# Shaping a minibinder against a Leptospira MotB family protein

An exposed strand edge offers a partner backbone hydrogen bonds, but the side chains around it must be matched too. On the chemotaxis protein MotB family protein from Leptospira interrogans, such an edge lay between a hydrophobic helix face and a scatter of acidic and basic residues. A 79-residue minibinder met this mixed surface with its first helix and second strand.

Target sequence: MGNYPGNLIIIEGHTDNVPIRTKKFSDNWQLSGERALSVLHYFLESKILDPRNFSLAGYGEFQPIVSNDTPENRALNRRVDIVVVPR

Starting binder: QMSFADILKKVAVLLEKFAIKLQAEENVISGVSVKLDKDRKRFTFTLVYPDSSDSKEDMQVIFNFKSFKDLLREILKAQ

Backbone model:
């Protein structure tokens, strides 16, 4: 069965609902995953947190924290959440 | 070995250093916030990213050291 030997750190990437297509990112799914991965790499480079305690997810535009109906709200959805969960 | 409070402190310190690094190289984060979900006993640090329409004005202010230290202090008091 699964084992949680320490605290879990979950890195969750998100975008707003504006479609993107760039040389680097083909869609919001890829952007959200790359945002989360960039943060993960930064934490791992520090070498003070155990890699086995991390989880990574990209949600594209589909887990907004607020509606995407205003520029202000869209700004809040363009985010990475770093969730620390005690065991 | 490491306590939940120790993990939170290290995450906060690393995010502060991350913001300083990005300010020196390239602005990719417009802000950070912290939420405590008391029902689920979890802390969420949120990094906010710019868009092209209004991001440069907001994006020149990534982290305020005084504000970040105050936020960290509040997190530690909640323990």
């Amino acid at each position: 069965m699964g084992n949680y030997p320490g605290n879990l750190i979950i890195i969750e990437g998100h975008t707003d609902n504006v479609p993107i297509r760039t040389k680097k990112f083909s869609d919001n799914w890829q952007l959200s995953g790359e945002r989360a991965l960039s943060v993960l790499h930064y934490f791992l480079e520090s070498k003070i947190l155990d890699p086995r305690n991390f989880s990574l997810a990209g949600y594209g535009e589909f887990q907004p924290i607020v509606s995407n109906d205003t520029p202000e709200n869209r700004a809040l959805n363009r985010r990475v959440d770093i969730v620390v969960v005690p065991r | 070995q490491m306590s939940f409070a120790d993990i939170l402190k290290k995450v906060a310190v690393l995010l502060e250093k991350f913001a300083i690094k990005l300010q020196a190289e390239e602005n990719v984060i417009s802000g950070v916030s912290v939420k405590l979900d008391k029902d689920r006993k979890r802390f969420t640090f949120t990094l906010v990213y710019p868009d092209s329409s209004d991001s440069k004005e907001d994006m020149q202010v990534i982290f305020n050291f005084k504000s970040f230290k105050d936020l960290l202090r509040e997190i530690l008091k909640a323990q």

All structures and shifts in binding described here were computed with a model, and none was measured. Each mutant was made from the running best and compared with it, and a change was carried forward only if it improved predicted binding.

1. K35->I left predicted binding unchanged. This position in the binder's first strand only grazed target I65 with either side chain, so the more hydrophobic isoleucine probably had little surface to bury.

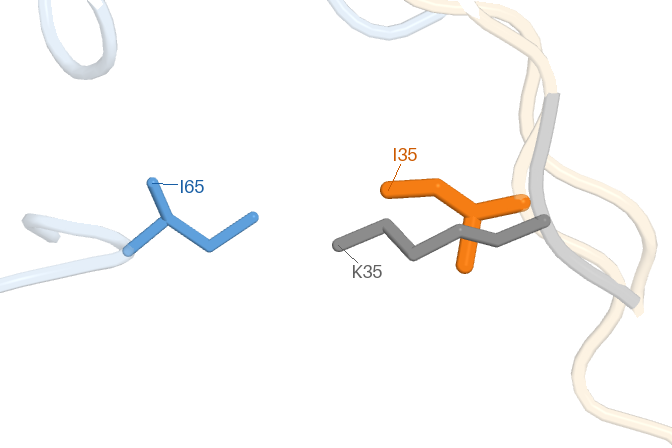
Binder K35->I beside target I65, with the old side chain in gray, the new one in orange and the target in blue. Each close-up shows one of several predicted models, with close polar atoms joined by dashes; some don't hold up in repeat predictions, and the text doesn't count them.

2. F4->A was predicted to be tolerated. In the binder's first helix, phenylalanine had rested against target N7, V84 and P86, whereas alanine reached only P86. Binder F43 and F45 picked up contacts with target P86 and V84, respectively, which may have offset the missing ring.

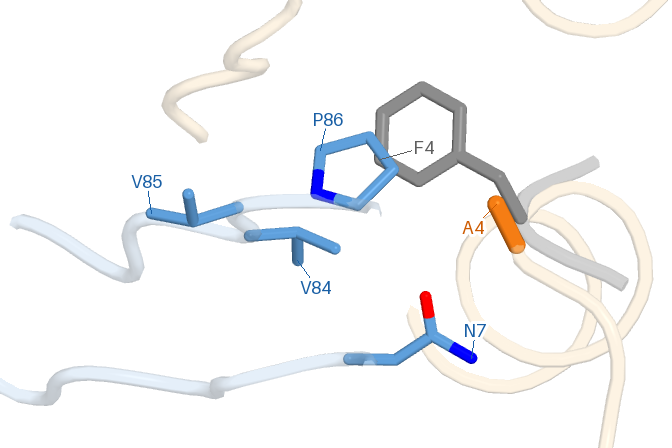
Binder F4->A with target N7, V84, V85 and P86.

3. With Y49->K, predicted affinity held steady. The binder's loop tyrosine had touched target R35, R78, R79 and V80 and made backbone hydrogen bonds with R78. Lysine kept only the packing against R78, and binder P50 and D51 also lost contacts with that arginine. The contacts did not explain why these losses cost so little.

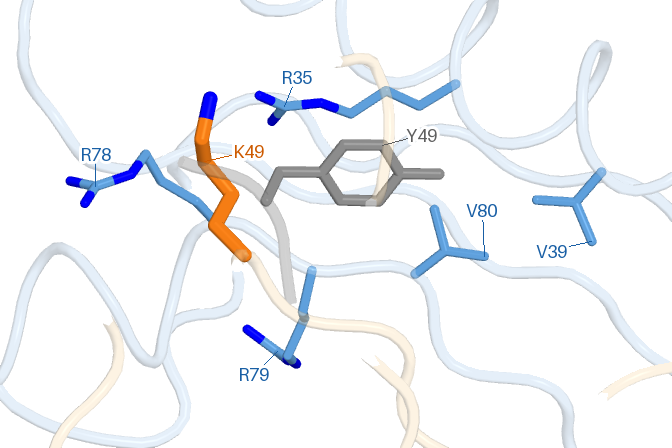
Binder Y49->K with target R35, V39, R78, R79 and V80.

4. S3->Y made no real difference to predicted binding. Near the binder's amino terminus, serine had scarcely reached target N7, while tyrosine lay against it. An added contact on a presumably mobile loop may be worth little.

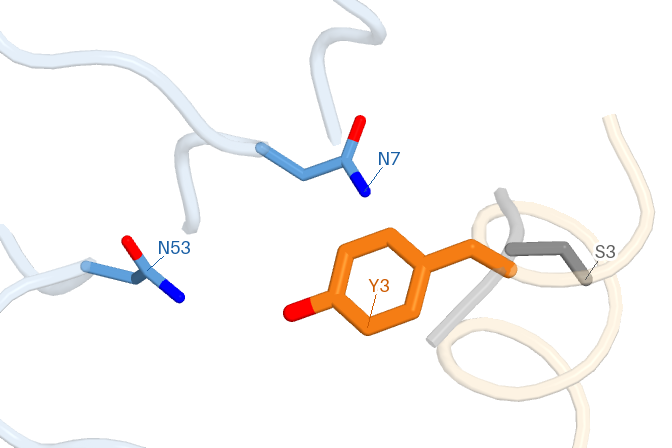
Binder S3->Y near target N7 and N53.

5. After M2->Q, predicted binding was unchanged. Methionine in the same binder loop had brushed target N7 and I48, and glutamine formed a hydrogen bond to the I48 backbone. Such a bond replaces bonds to water, which may explain the even trade.

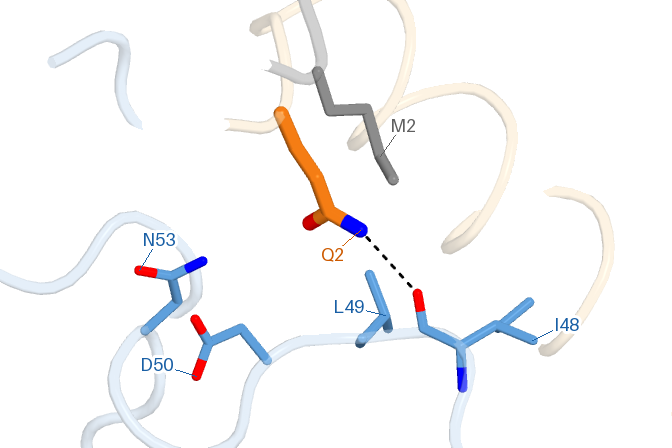
Binder M2->Q with target I48, L49, D50 and N53.

6. K41->M was predicted to be tolerated. Lysine in the binder's second strand had only skimmed target V84 and P86, whereas methionine settled against P86. Binder R42 gained a salt bridge to target E12, and binder Y49 lost a backbone hydrogen bond to target R78. The gains and the loss apparently balanced.

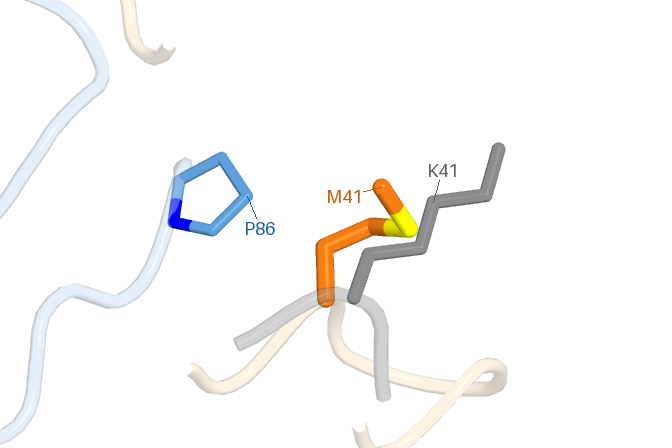
Binder K41->M beside target P86.

7. I7->N left predicted affinity about level. Isoleucine in the binder's first helix had contacted target N7 and I9, and the similarly sized asparagine kept only I9. Binder K10 gained a hydrogen bond to the backbone of target I48, while binder V11 and F45 reached target V84, perhaps in compensation.

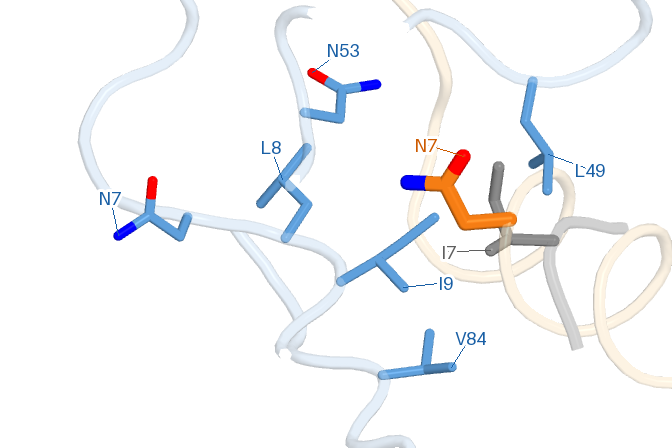
Binder I7->N with target N7, L8, I9, L49, N53 and V84.

8. K10->V improved predicted binding, and this mutant replaced the starting design as the running best. Lysine in the binder's first helix had leaned on target I48 alone, while valine met both I48 and L49. A compact, uncharged side chain probably suited this hydrophobic target loop better than a long, charged one.

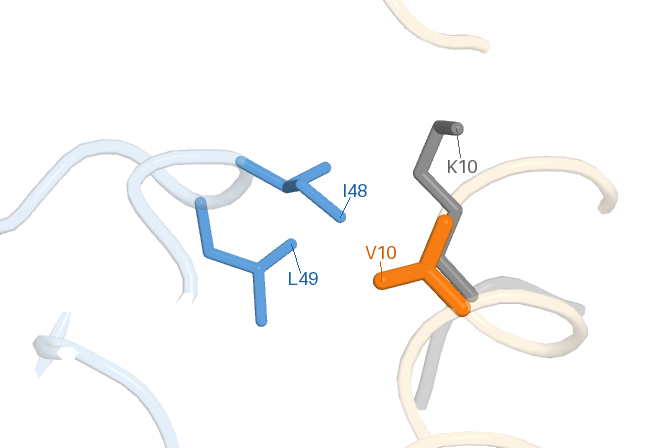
Binder K10->V with target I48 and L49.

9. With K41->V, predicted affinity rose sharply, and the change joined V10 in the running best. Lysine had made only glancing contact with target V84, V85 and P86. Now the binder shifted, and its V41 took over from its F43 the backbone pairing with target V84. Binder D39 gained contact with target P86 and binder R40 with target V83 and V85, while binder T44 lost its packing against target D81 and V83. In effect, the strand slid by two residues. Valine branches close to the backbone and favors strand geometry, so it may have supported a pairing that unbranched lysine and methionine did not.

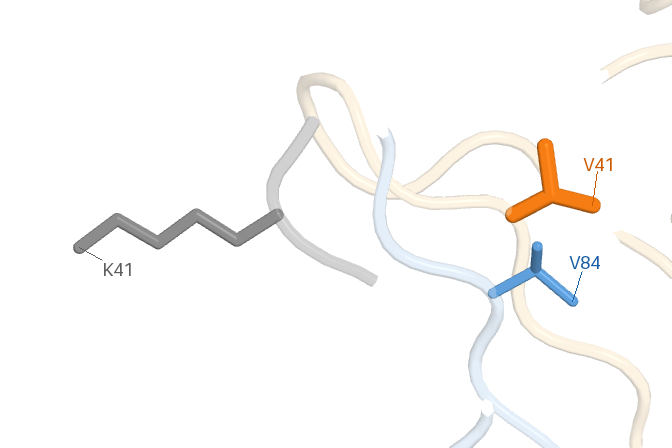
Binder K41->V at target V84, with the old binder laid onto the new pose.

10. L47->G was predicted to be severely damaging. In the shifted binder strand, leucine had packed against target R35 and paired with the backbone of target R78. Glycine hardly touched target A75 and R78. Binder Y49 moved onto R35, and binder F4 lost target N7. Glycine's flexibility and lack of a side chain probably let this end of the strand fray.

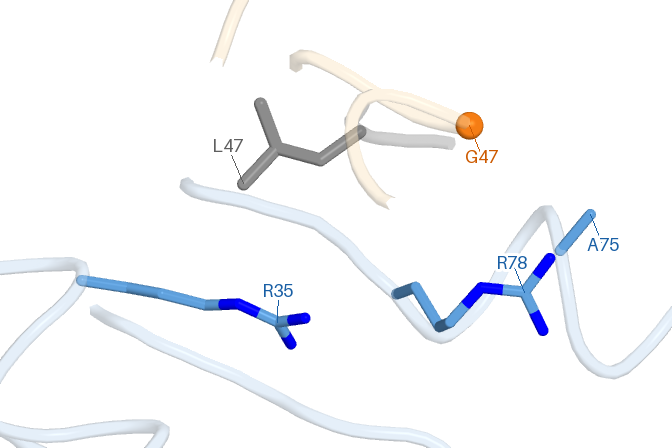
Binder L47->G with target R35, A75 and R78.

11. I7->W reduced predicted binding. Isoleucine had sat against target N7, I9 and V84, and tryptophan gave up V84 while adding G6 and N53. Contacts were reshuffled along the binder helix: V11 and L14 gained target V84 and L49, but F4, V10 and L14 lost target N7, I48 and S46, respectively. Since asparagine had been tolerated here, albeit in the earlier pose, bulk was the likely problem.

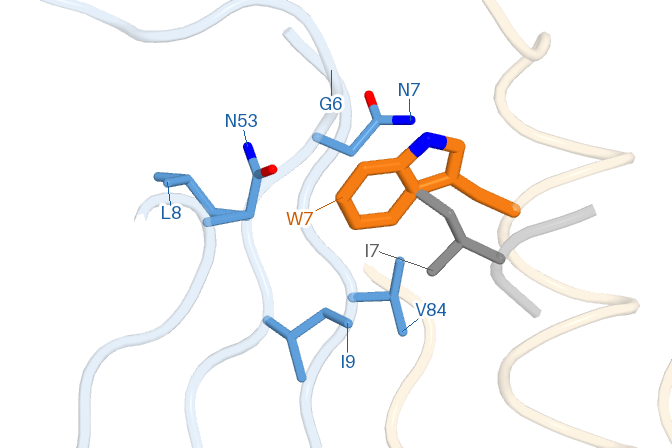
Binder I7->W with target G6, N7, L8, I9, N53 and V84.

12. For D54->E, predicted binding was unchanged. The binder's loop aspartate had touched target P71 and formed salt bridges with target R74 and R78. Glutamate packed and paired with R74 alone, and both acids lay near the like charge of target D16. Keeping a negative charge beside R74 may have sufficed.

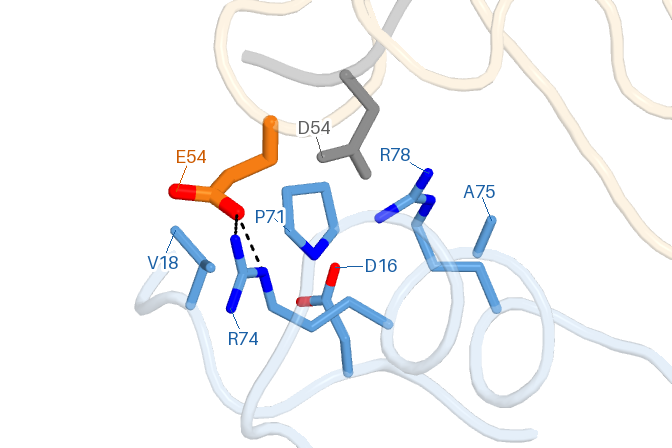
Binder D54->E with target D16, P71, R74 and R78.

13. L47->W was predicted to be tolerated. Tryptophan preserved leucine's contact with target R35 and backbone pairing with target R78, adding a hydrogen bond to R78 and packing along target R78 to V80. Binder K17, F18 and T46 also gained contacts, yet no advantage followed. Taken with the glycine mutant, this suggested that the position needed enough side chain to hold the strand in place, and that more brought little.

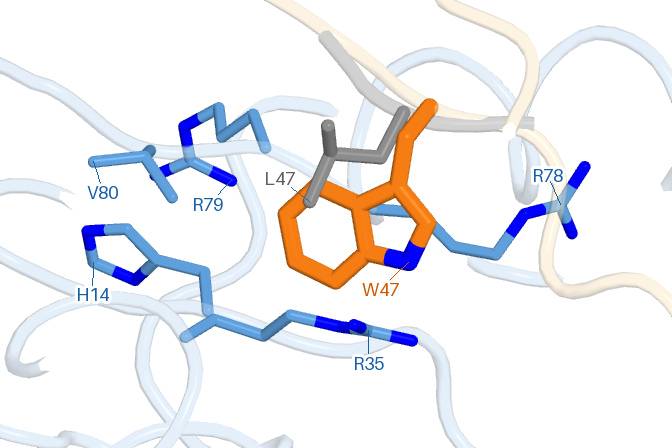
Binder L47->W with target H14, R35, R78, R79 and V80.

14. After R42->K, predicted affinity fell steeply. Arginine in the binder's second strand had formed salt bridges with both target E12 and D81. Lysine kept the D81 bridge and the packing on target V83 but lost E12. Binder F43 and D54 also lost target V84 and P71, although binder T44 gained packing on D81. Arginine's broad guanidinium group probably spanned the acids in a way that lysine's amine could not, despite the equal charge.

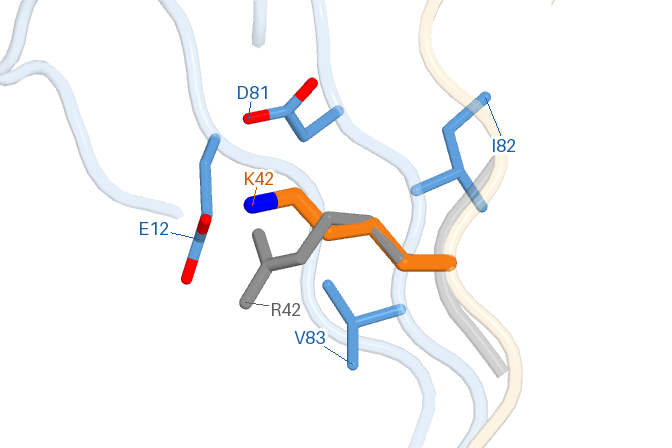
Binder R42->K with target E12, D81, I82 and V83.

15. Y49->F greatly reduced predicted binding. In the shifted pose, this binder tyrosine had only grazed target R35, and phenylalanine lay more closely against it. The contacts offered no explanation, and lysine's tolerance in the earlier pose cautioned against assuming a general need for the hydroxyl.

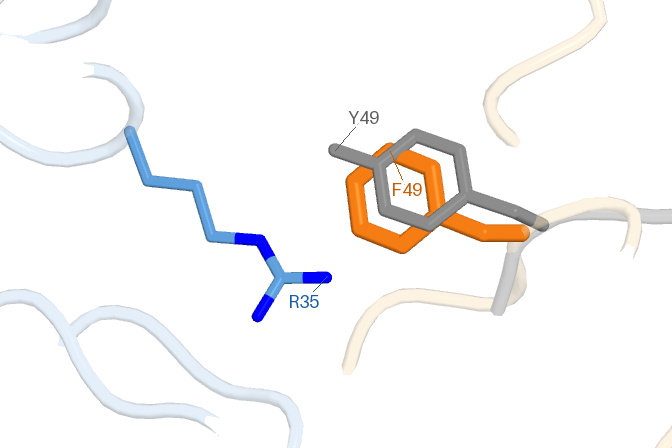
Binder Y49->F beside target R35.

16. S52->E was predicted to be advantageous and was carried into the running best. Serine in this binder loop had barely reached target R78, whereas glutamate lay against it and formed a salt bridge. Greater length and a complementary charge probably both helped.

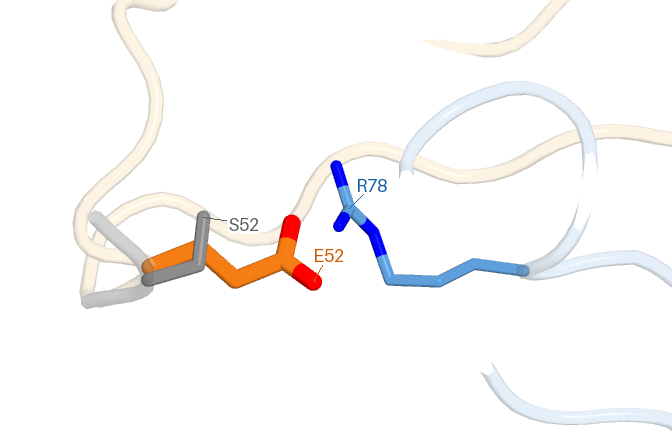
Binder S52->E beside target R78.

17. With F45->Q, predicted binding stayed about the same. Glutamine gave up the ring's contact with target V39 but retained the backbone pairing with target V80. Binder I7 and E52 lost packing against target V84 and R78, respectively. At this strand position, the backbone seemed to matter more than the ring.

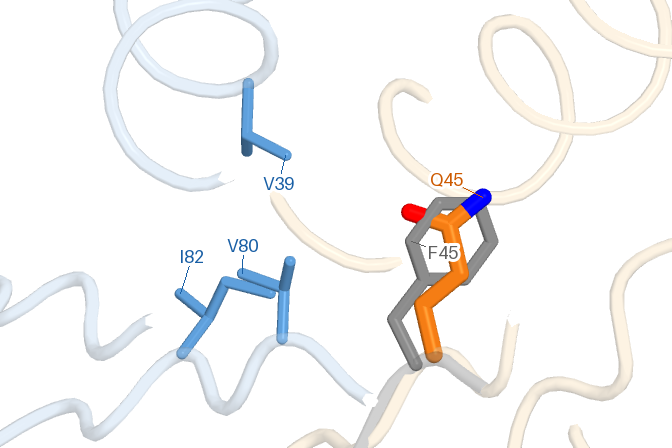
Binder F45->Q with target V39, V80 and I82.

18. V41->F was predicted to be highly damaging. Valine's backbone pairing with target V84 disappeared as the binder moved, leaving phenylalanine only loosely against target V83 to P86. Binder M2, D39 and F43 lost packing against target I48, P86 and I82, respectively, while binder T44 gained it against target D81. Like methionine, phenylalanine failed to reproduce valine's effect, suggesting that shape and strand preference counted for more than hydrophobicity.

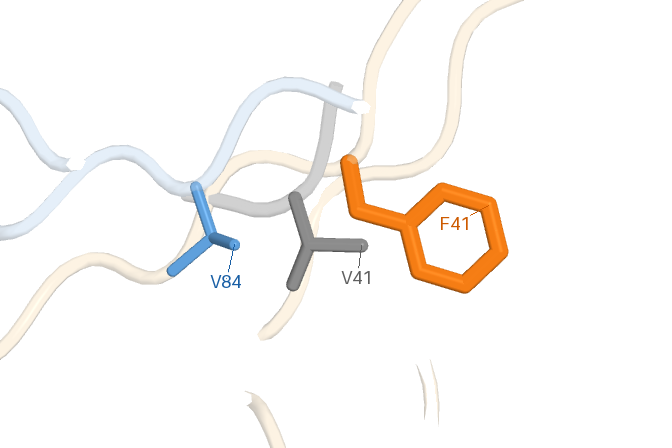
Binder V41->F at target V84.

The best design overall carried K10->V + K41->V + S52->E. Its predicted binding was greatly improved over the start, and its interface was modelled with confidence.

Final binder: QMSFADILKVVAVLLEKFAIKLQAEENVISGVSVKLDKDRVRFTFTLVYPDESDSKEDMQVIFNFKSFKDLLREILKAQ

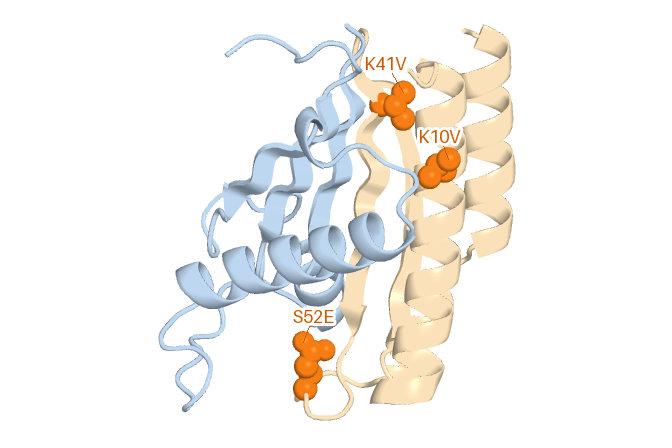
The final complex, with the target in pale blue, the binder in pale orange and the side chains that differ from the start as orange spheres.

The predictions favored a binder strand whose positions 41, 43, 45 and 47 paired with the backbones of target V84, I82, V80 and R78. Of the residues tried, compact, branched valine suited binder position 41, and arginine suited 42, where it bridged target E12 and D81. Position 47 accepted a substantial hydrophobic side chain, either leucine or tryptophan, while 45 could be aromatic or polar.

Beside the strand, they favored a hydrophobic helix face, with binder V10 against target I48 and L49 and a medium-sized residue at binder position 7. Binder V11, L14, L15 and F18 covered the region of target Y42 and F43, though they were never varied. Acidic residues at binder positions 52 and 54 complemented target R78 and R74. The binder changes to avoid, by these predictions, were phenylalanine at 41 or 49, lysine at 42, glycine at 47 and tryptophan at 7.